# Nanobody mutants against a Segetibacter lipocalin-like protein

The target was a lipocalin-like domain-containing protein from Segetibacter.

Target sequence: MKKSFFCLLLITLVSGSIKAQLANSKWKGVLELGSPVNVSFEFGKDTLAVMNLDQSSVLETMIYKVTNSTFTLVKVSGQSDCETSTIGKYKYEIKENTLILTTIEDVCEDRGPVLNNLKLVKNT

Starting nanobody, numbered sequentially along the chain: QVQLVETGGGLVQPGGSLRLSCTASGFISDIVFMTWYRQAPGKQRELVAVILLSGPLTNYTDSVRGRFTISRDNTKNMVYLQMNSLKPEDTAVYYCNVDGTGSWGQGTQVTVSS

The predicted pose of the binder on its target:
Amino acid sequence: MKKSFFCLLLITLVSGSIKAQLANSKWKGVLELGSPVNVSFEFGKDTLAVMNLDQSSVLETMIYKVTNSTFTLVKVSGQSDCETSTIGKYKYEIKENTLILTTIEDVCEDRGPVLNNLKLVKNT
Amino acid sequence: QVQLVETGGGLVQPGGSLRLSCTASGFISDIVFMTWYRQAPGKQRELVAVILLSGPLTNYTDSVRGRFTISRDNTKNMVYLQMNSLKPEDTAVYYCNVDGTGSWGQGTQVTVSS
């Protein structure tokens, strides 16, 4: 049984949802936490782990929800002072291998500035 | 749009237990997490517990950790809050919420007094 190469190409050219682009992916960047920290944002299905690459440890575990243009974060555990009772909302943009976050509003005063204009590069 | 109904509140003595239930209905297919909040008289609403609906991840505010347990039954679209070792400071109206939205139900009153 032969599958047409043309049919497979048409299937692969159909864009998935923004959720599908993030789920099960890893993105590297640098957070400014008093000093620069090399990190990996590691997306599961509905969770986000922020890994400290310099120490091979977890900085934060969060729940994330993506809508058409917004990215919502809720802290579950980690080292920051953010509480899980507050929502962080961000705009996001994905261009090729780059994810850019821009803060809309975040009641956690320490998280909003750190993630504003953050650029992350997809891990190959 | 999601409708939320909280039940299971009541009057209980210190050291007692209650189990709260939250039923979600309406447009529920995209819900990622649910939370319990509480609001005591004259205070702002505060987080009590959070649960991820697709996995085992939970968290609690420090004042209830070890005494309260959040759980779910996805087949019934229900989330529960088991409250043990209740204290007068737990007296509040308890609300469930989906995905951190601004929509709230009527809540359920929990009163802990001797």
């Amino acid at each position: 049984m032969k599958k047409s190469f043309f049919c497979l190409l048409l299937i692969t050219l159909v864009s998935g949802s923004i959720k599908a682009q993030l789920a099960n992916s890893k993105w590297k960047g640098v957070l400014e936490l008093g000093s620069p920290v090399n990190v990996s944002f590691e997306f599961g299905k509905d969770t986000l782990a922020v890994m400290n690459l310099d120490q091979s440890s977890v900085l934060e575990t969060m729940i994330y929800k993506v809508t058409n243009s917004t990215f919502t974060l809720v802290k579950v555990s980690g080292q920051s002072d953010c509480e899980t009772s507050t929502i962080g909302k961000y705009k996001y943009e994905i261009k090729e291998n780059t994810l850019i976050l821009t803060t809309i509003e975040d009641v956690c005063e320490d998280r909003g500035p750190v993630l504003n204009n953050l650029k992350l590069v997809k891990n190959t | 749009q999601v409708q939320l109904v909280e039940t299971g509140g009541g009057l209980v003595q210190p050291g007692g237990s209650l189990r709260l239930s939250c039923t979600a209905s309406g447009f529920i297919s995209d819900i990622v997490f649910m939370t319990w909040y509480r609001q005591a008289p004259g205070k702002q609403r505060e987080l009590v517990a959070v649960i991820l609906l697709s996995g085992p991840l939970t968290n609690y505010t420090d004042s209830v950790r070890g005494r309260f347990t959040i759980s779910r039954d996805n087949t019934k679209n229900m989330v529960y809050l088991q409250m043990n070792s209740l204290k007068p400071e737990d007296t509040a109206v308890y609300y469930c919420n989906v995905d951190g939205t601004g929509s709230w139900g009527q809540g359920t009153q929990v009163t802990v007094s001797s």

All structures and effects reported here came from computational prediction, and none was measured.

1. The change L52→W, in the nanobody's CDR2, gave a mutant expected to be a weaker binder than the starting design. L52 had rested against target residues D46 and I63. With tryptophan there, the complex could not be modelled reliably, so no new contacts were available to explain the loss. The starting design remained the incumbent, the best design so far and the parent of the next mutant.

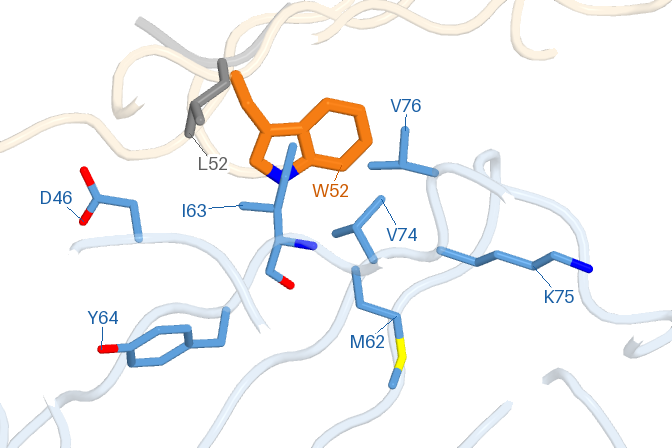
L52→W laid onto the earlier pose near target D46, I63 and V76, with the old side chain in gray, the new one in orange and target residues in blue. These views use one predicted model apiece and draw its polar contacts as dashes; only those that persist from model to model count as bonds in the text.

2. With S54→K and N59→D, both in CDR2, the nanobody was expected to be a weaker binder. S54 had formed a hydrogen bond to target D46, while N59 had bonded to the backbone of target V76 and lain against V76 and T84. The mutant had no dependable pose. Aspartate lacks the amide hydrogens of asparagine and may have lost the backbone bond, but the two changes were not separated. Neither was kept.

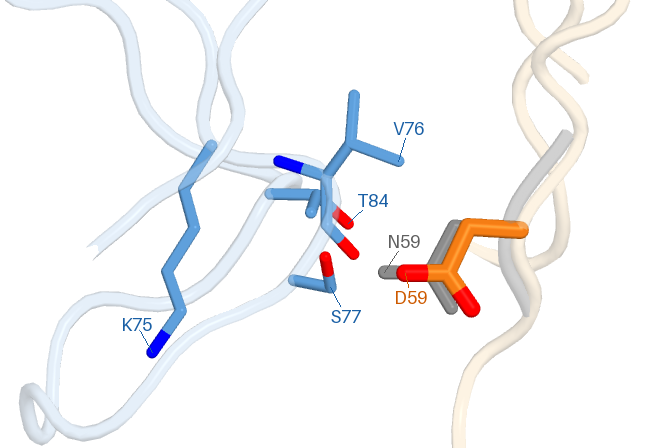
N59→D laid onto the earlier pose beside target K75, V76, S77 and T84.

3. Combining T58→Y in CDR2 with G100→R in CDR3 was expected to give a weaker binder. T58 had only grazed target V76, as G100 had target I87. The mutant's placement was uncertain, leaving it unclear whether either larger side chain was at fault, and the incumbent stood.

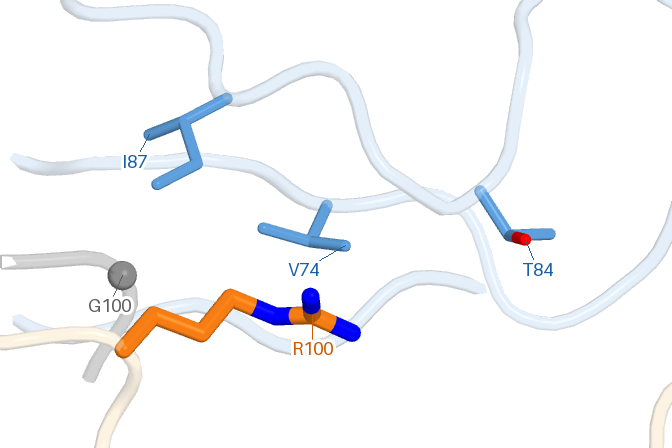
G100→R with target V74, T84 and I87.

4. The mutant carrying D30→T in CDR1 and V50→W in CDR2 was expected to be a weaker binder. D30 had been in marginal contact with target K65, and V50 with target I63. Tryptophan may have been too bulky for the space, but without a reliable pose or a single-change mutant this remained conjecture. Both changes were dropped.

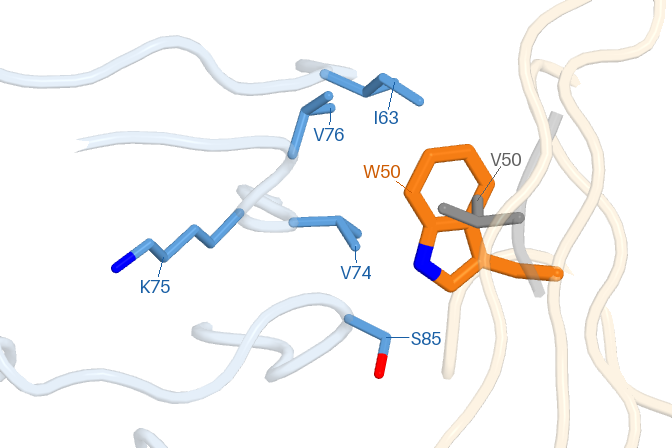
V50→W with target I63, V74, V76 and S85.

5. Two CDR2 changes, S54→V and L57→V, were expected to make a weaker binder. Valine could not reproduce the hydrogen bond from the S54 hydroxyl to target D46, and it had less reach than L57, which had touched target I63 and V76. Either difference could have mattered. No trustworthy complex emerged, and the incumbent was retained.

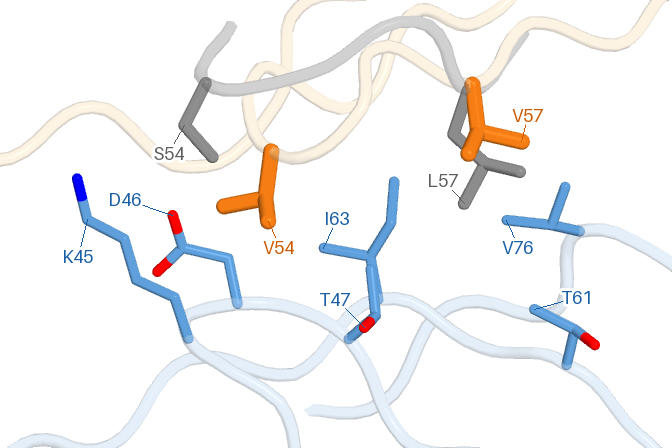
S54→V and L57→V laid onto the earlier pose near target D46, T47, I63 and V76.

6. The CDR3 change G100→D produced a mutant expected to be a stronger binder. Where glycine had scarcely reached target I87, aspartate lay against I87 and K89 and engaged K89 through a salt bridge and a backbone hydrogen bond. Pairing a carboxylate with this positively charged strand residue probably accounted for the gain. The mutant became the incumbent.

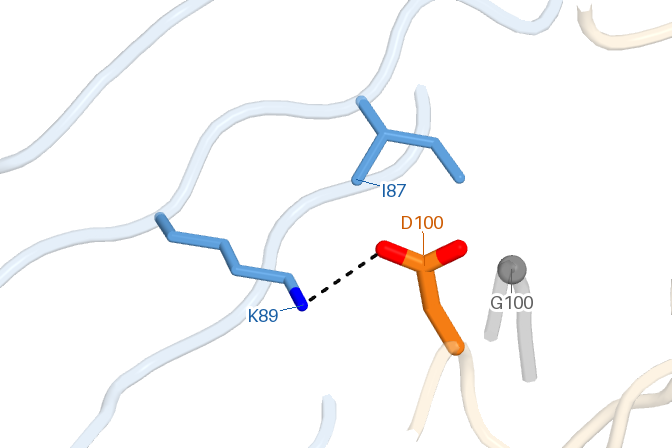
G100→D with target I87 and K89.

7. After D100→N at the same CDR3 position, the nanobody was expected to be a much weaker binder. D100 had contacted target I87 and paired with K89, whereas the asparagine mutant could not be placed with confidence. Because asparagine is similar in size but neutral, the result suggested that the negative charge was what mattered. D100 was kept.

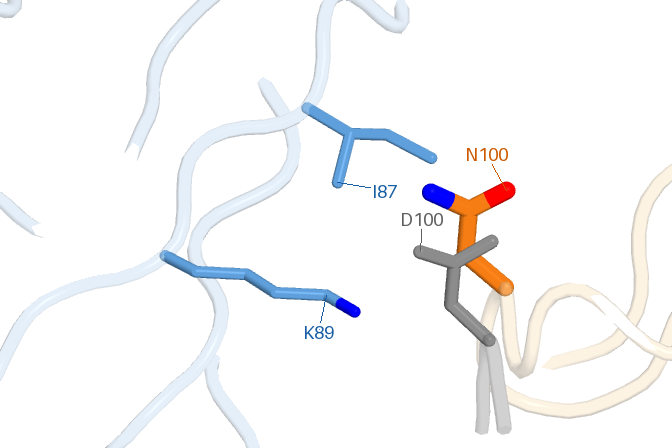
D100→N with target I87 and K89.

8. The CDR2 mutant N59→E was expected to bind about as well as the incumbent. N59 had hydrogen-bonded to the backbone of target V76, while glutamate bonded to target T84 and sat against V76 and T84. One polar contact appeared to substitute for another without net benefit, and the change was not adopted.

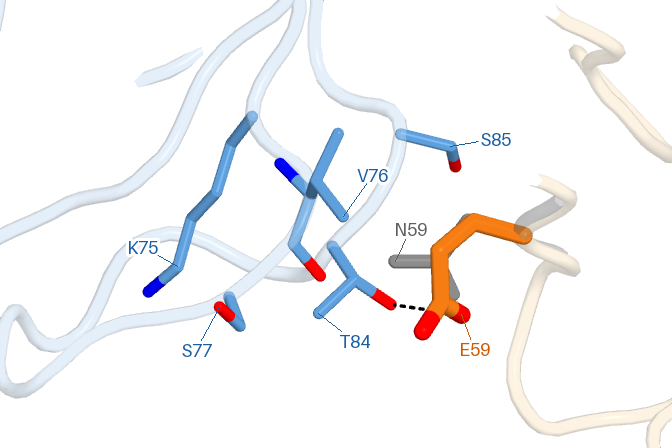
N59→E with target V76, T84 and S85.

9. Introducing L52→S in CDR2 was expected to yield a weaker binder. Leucine had made nonpolar contact with target I63, which the short, polar serine hardly reached. The loss of hydrophobic cover over this strand residue was the likely cause. The incumbent was unchanged.

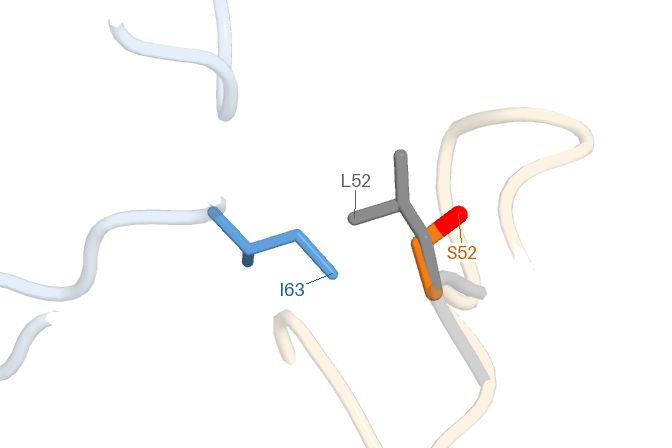
L52→S beside target I63, with the earlier binder laid onto the new pose.

10. The CDR2 change L52→W, this time in the incumbent carrying D100, was expected to give a stronger binder. Tryptophan preserved the contact with target I63, extended to D46 and T47, and hydrogen-bonded to D46. An indole offers both a broad nonpolar face and an NH donor, which plausibly suited an isoleucine lying near an aspartate. Elsewhere, binder V32 gained contact with target I63, and binder V50 with target S85. The hydrogen bond from binder N59 moved from the backbone of target V76 to that of T84, while binder Y60 and R65 lost their bonds to T84. This mutant differed from the first only by D100, so the benefit of tryptophan depended on its background, perhaps because the salt bridge steadied the pose. It became the incumbent.

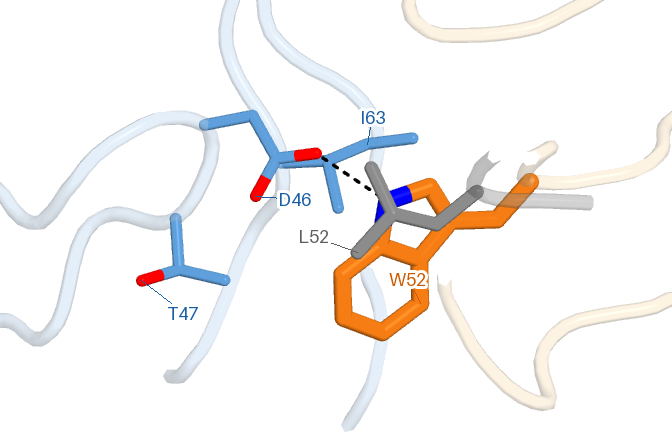
L52→W with target D46, T47 and I63.

11. With F27→L in CDR1, the nanobody was expected to be neither a stronger nor a weaker binder. Neither side chain made persistent contact with the target, consistent with a position outside the interface. F27 was retained.

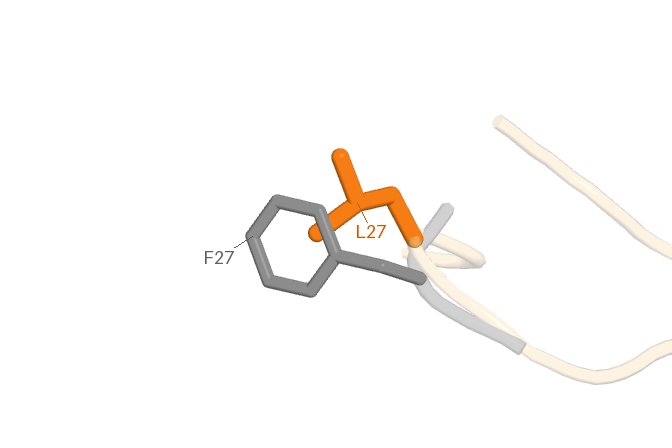
F27→L, with no target residue near enough to be drawn.

12. The mutant combining V50→L in CDR2 and G102→S in CDR3 was expected to be a stronger binder. V50 had touched target S85, and the longer leucine also reached V74 and I87. Binder N59 gained a hydrogen bond to target S85 and lost one to T84, though it still bonded to the T84 backbone. Binder position 102 had no lasting target contact before or after. Better filling of the hydrophobic patch by leucine was a plausible explanation, but neither change was tested alone. Both passed into the new incumbent.

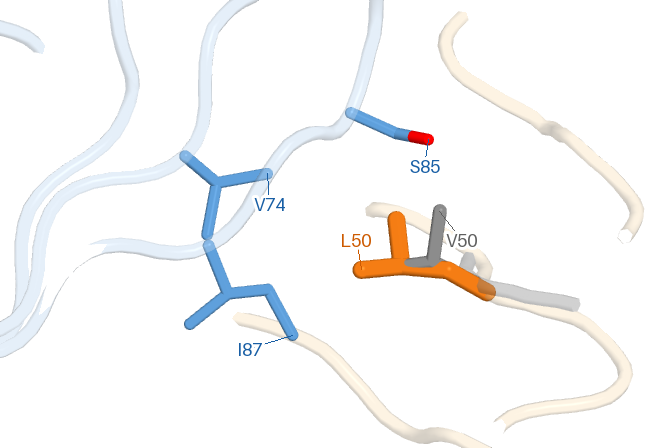
V50→L with target V74, S85 and I87.

13. The change N59→R in CDR2 was expected to make a weaker binder. Asparagine had hydrogen-bonded to target S85 and the backbone of T84. Arginine touched both residues and bonded to T84, but the bond to S85 was gone. The compact amide apparently fitted these small polar residues better than a long, positively charged side chain, and N59 stayed.

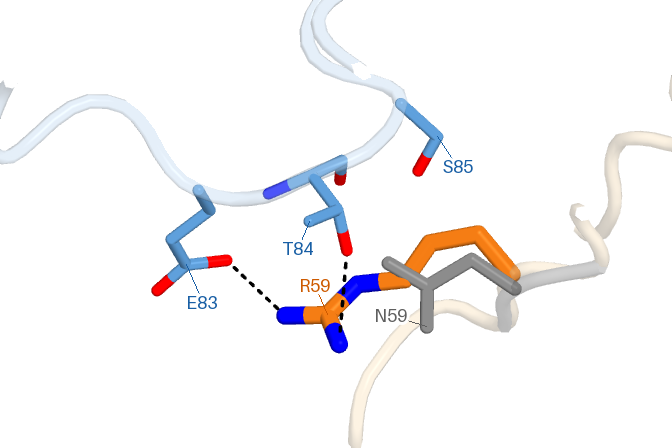
N59→R with target E83, T84 and S85.

14. Together, F33→G in CDR1 and S54→N in CDR2 were expected to give a much weaker binder. F33 had spanned target I63, T72 and V74, and S54 had hydrogen-bonded to target D46. No reliable pose was found for the mutant. Removing the aromatic ring probably left a gap over the target's strands, although a contribution from N54 could not be excluded. Both changes were discarded.

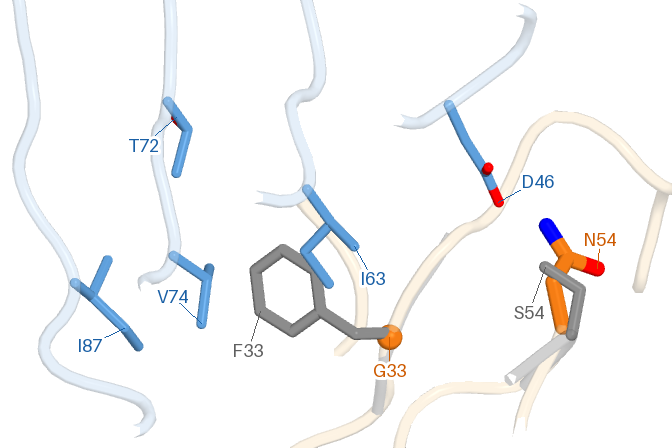
F33→G and S54→N laid onto the earlier pose near target D46, I63, T72 and V74.

15. The nanobody bearing F33→W in CDR1 and D99→R in CDR3 was expected to be a much weaker binder. D99 had formed a salt bridge with target K65, which arginine would tend to repel. Tryptophan might also have crowded the site that F33 occupied against target I63, T72 and V74. The mutant's pose was uncertain and the two effects could not be distinguished. The incumbent stood.

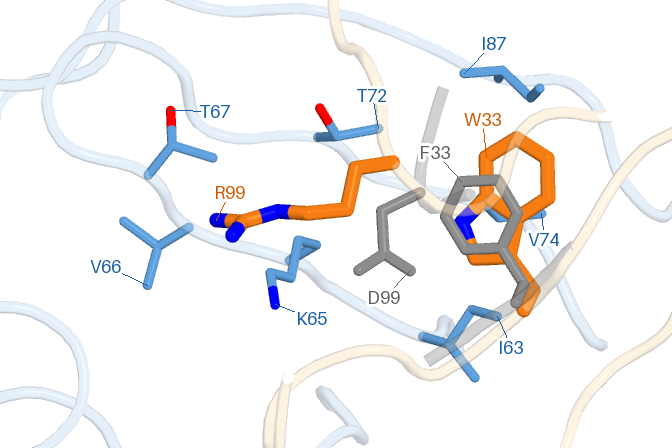
F33→W and D99→R laid onto the earlier pose near target I63, K65, T72 and V74.

16. The changes W52→L in CDR2 and D100→G in CDR3, which restored the starting residues, were expected to produce a much weaker binder. Leucine still touched target I63 but lost the contact with T47 and the hydrogen bond to D46. Glycine kept a backbone bond to target K89 but lost the salt bridge and the contact with I87. Binder F33 gained contact with target I87, whereas binder V32 parted from target I63, and binder L50 from target S85 and I87. W52 and D100, taken together, thus seemed to support other parts of the interface as well as their own contacts. Both were kept.

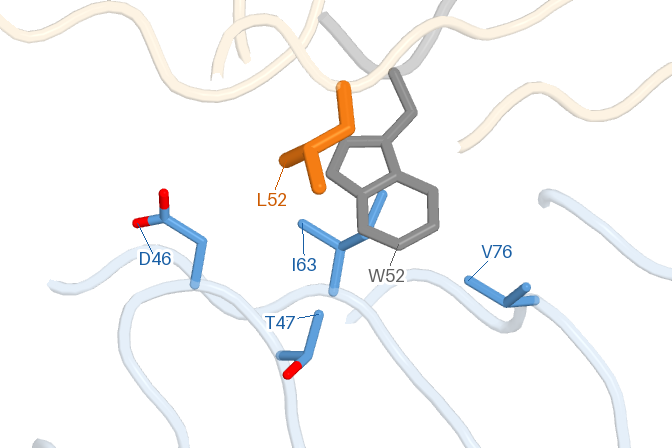
W52→L with target D46, T47, I63 and V76.

The best design overall was mutant 12, which carried V50→L, L52→W, G100→D and G102→S. It had a confidently modelled interface and was expected to be a much stronger binder than the starting nanobody.

Final sequence: QVQLVETGGGLVQPGGSLRLSCTASGFISDIVFMTWYRQAPGKQRELVALIWLSGPLTNYTDSVRGRFTISRDNTKNMVYLQMNSLKPEDTAVYYCNVDDTSSWGQGTQVTVSS

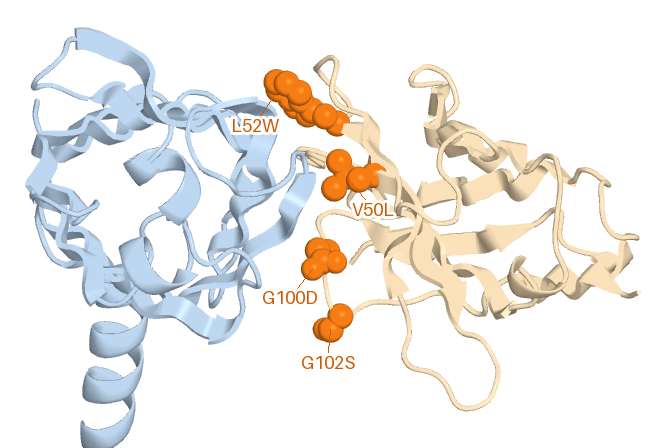
The whole final complex, with the target in pale blue, the binder in pale orange and the side chains that differ from the start as orange spheres.

The predictions favored a binder that covered the target's hydrophobic strand residues I63, V74, V76 and I87 with nonpolar side chains, supplied here by V32, F33, L50, W52 and L57. They also favored acidic CDR3 residues opposite the target's lysines, with D99 facing K65 and D100 facing K89. Hydrogen bonds completed the modelled interface: binder W52 and S54 with target D46, binder N59 with target T84 and S85, and a backbone bond between binder D30 and target K65. The clearest single-change evidence supported a negative charge at position 100 and, once that was present, tryptophan at position 52.

The predictions disfavored neutralizing D100, shrinking position 52 to serine and placing arginine at position 59, where glutamate had been tolerated in an earlier background. Replacing F33 or S54, shortening L57, reversing the charge of D99 and placing tryptophan at position 50 also appeared best avoided, though each was tested only alongside another change.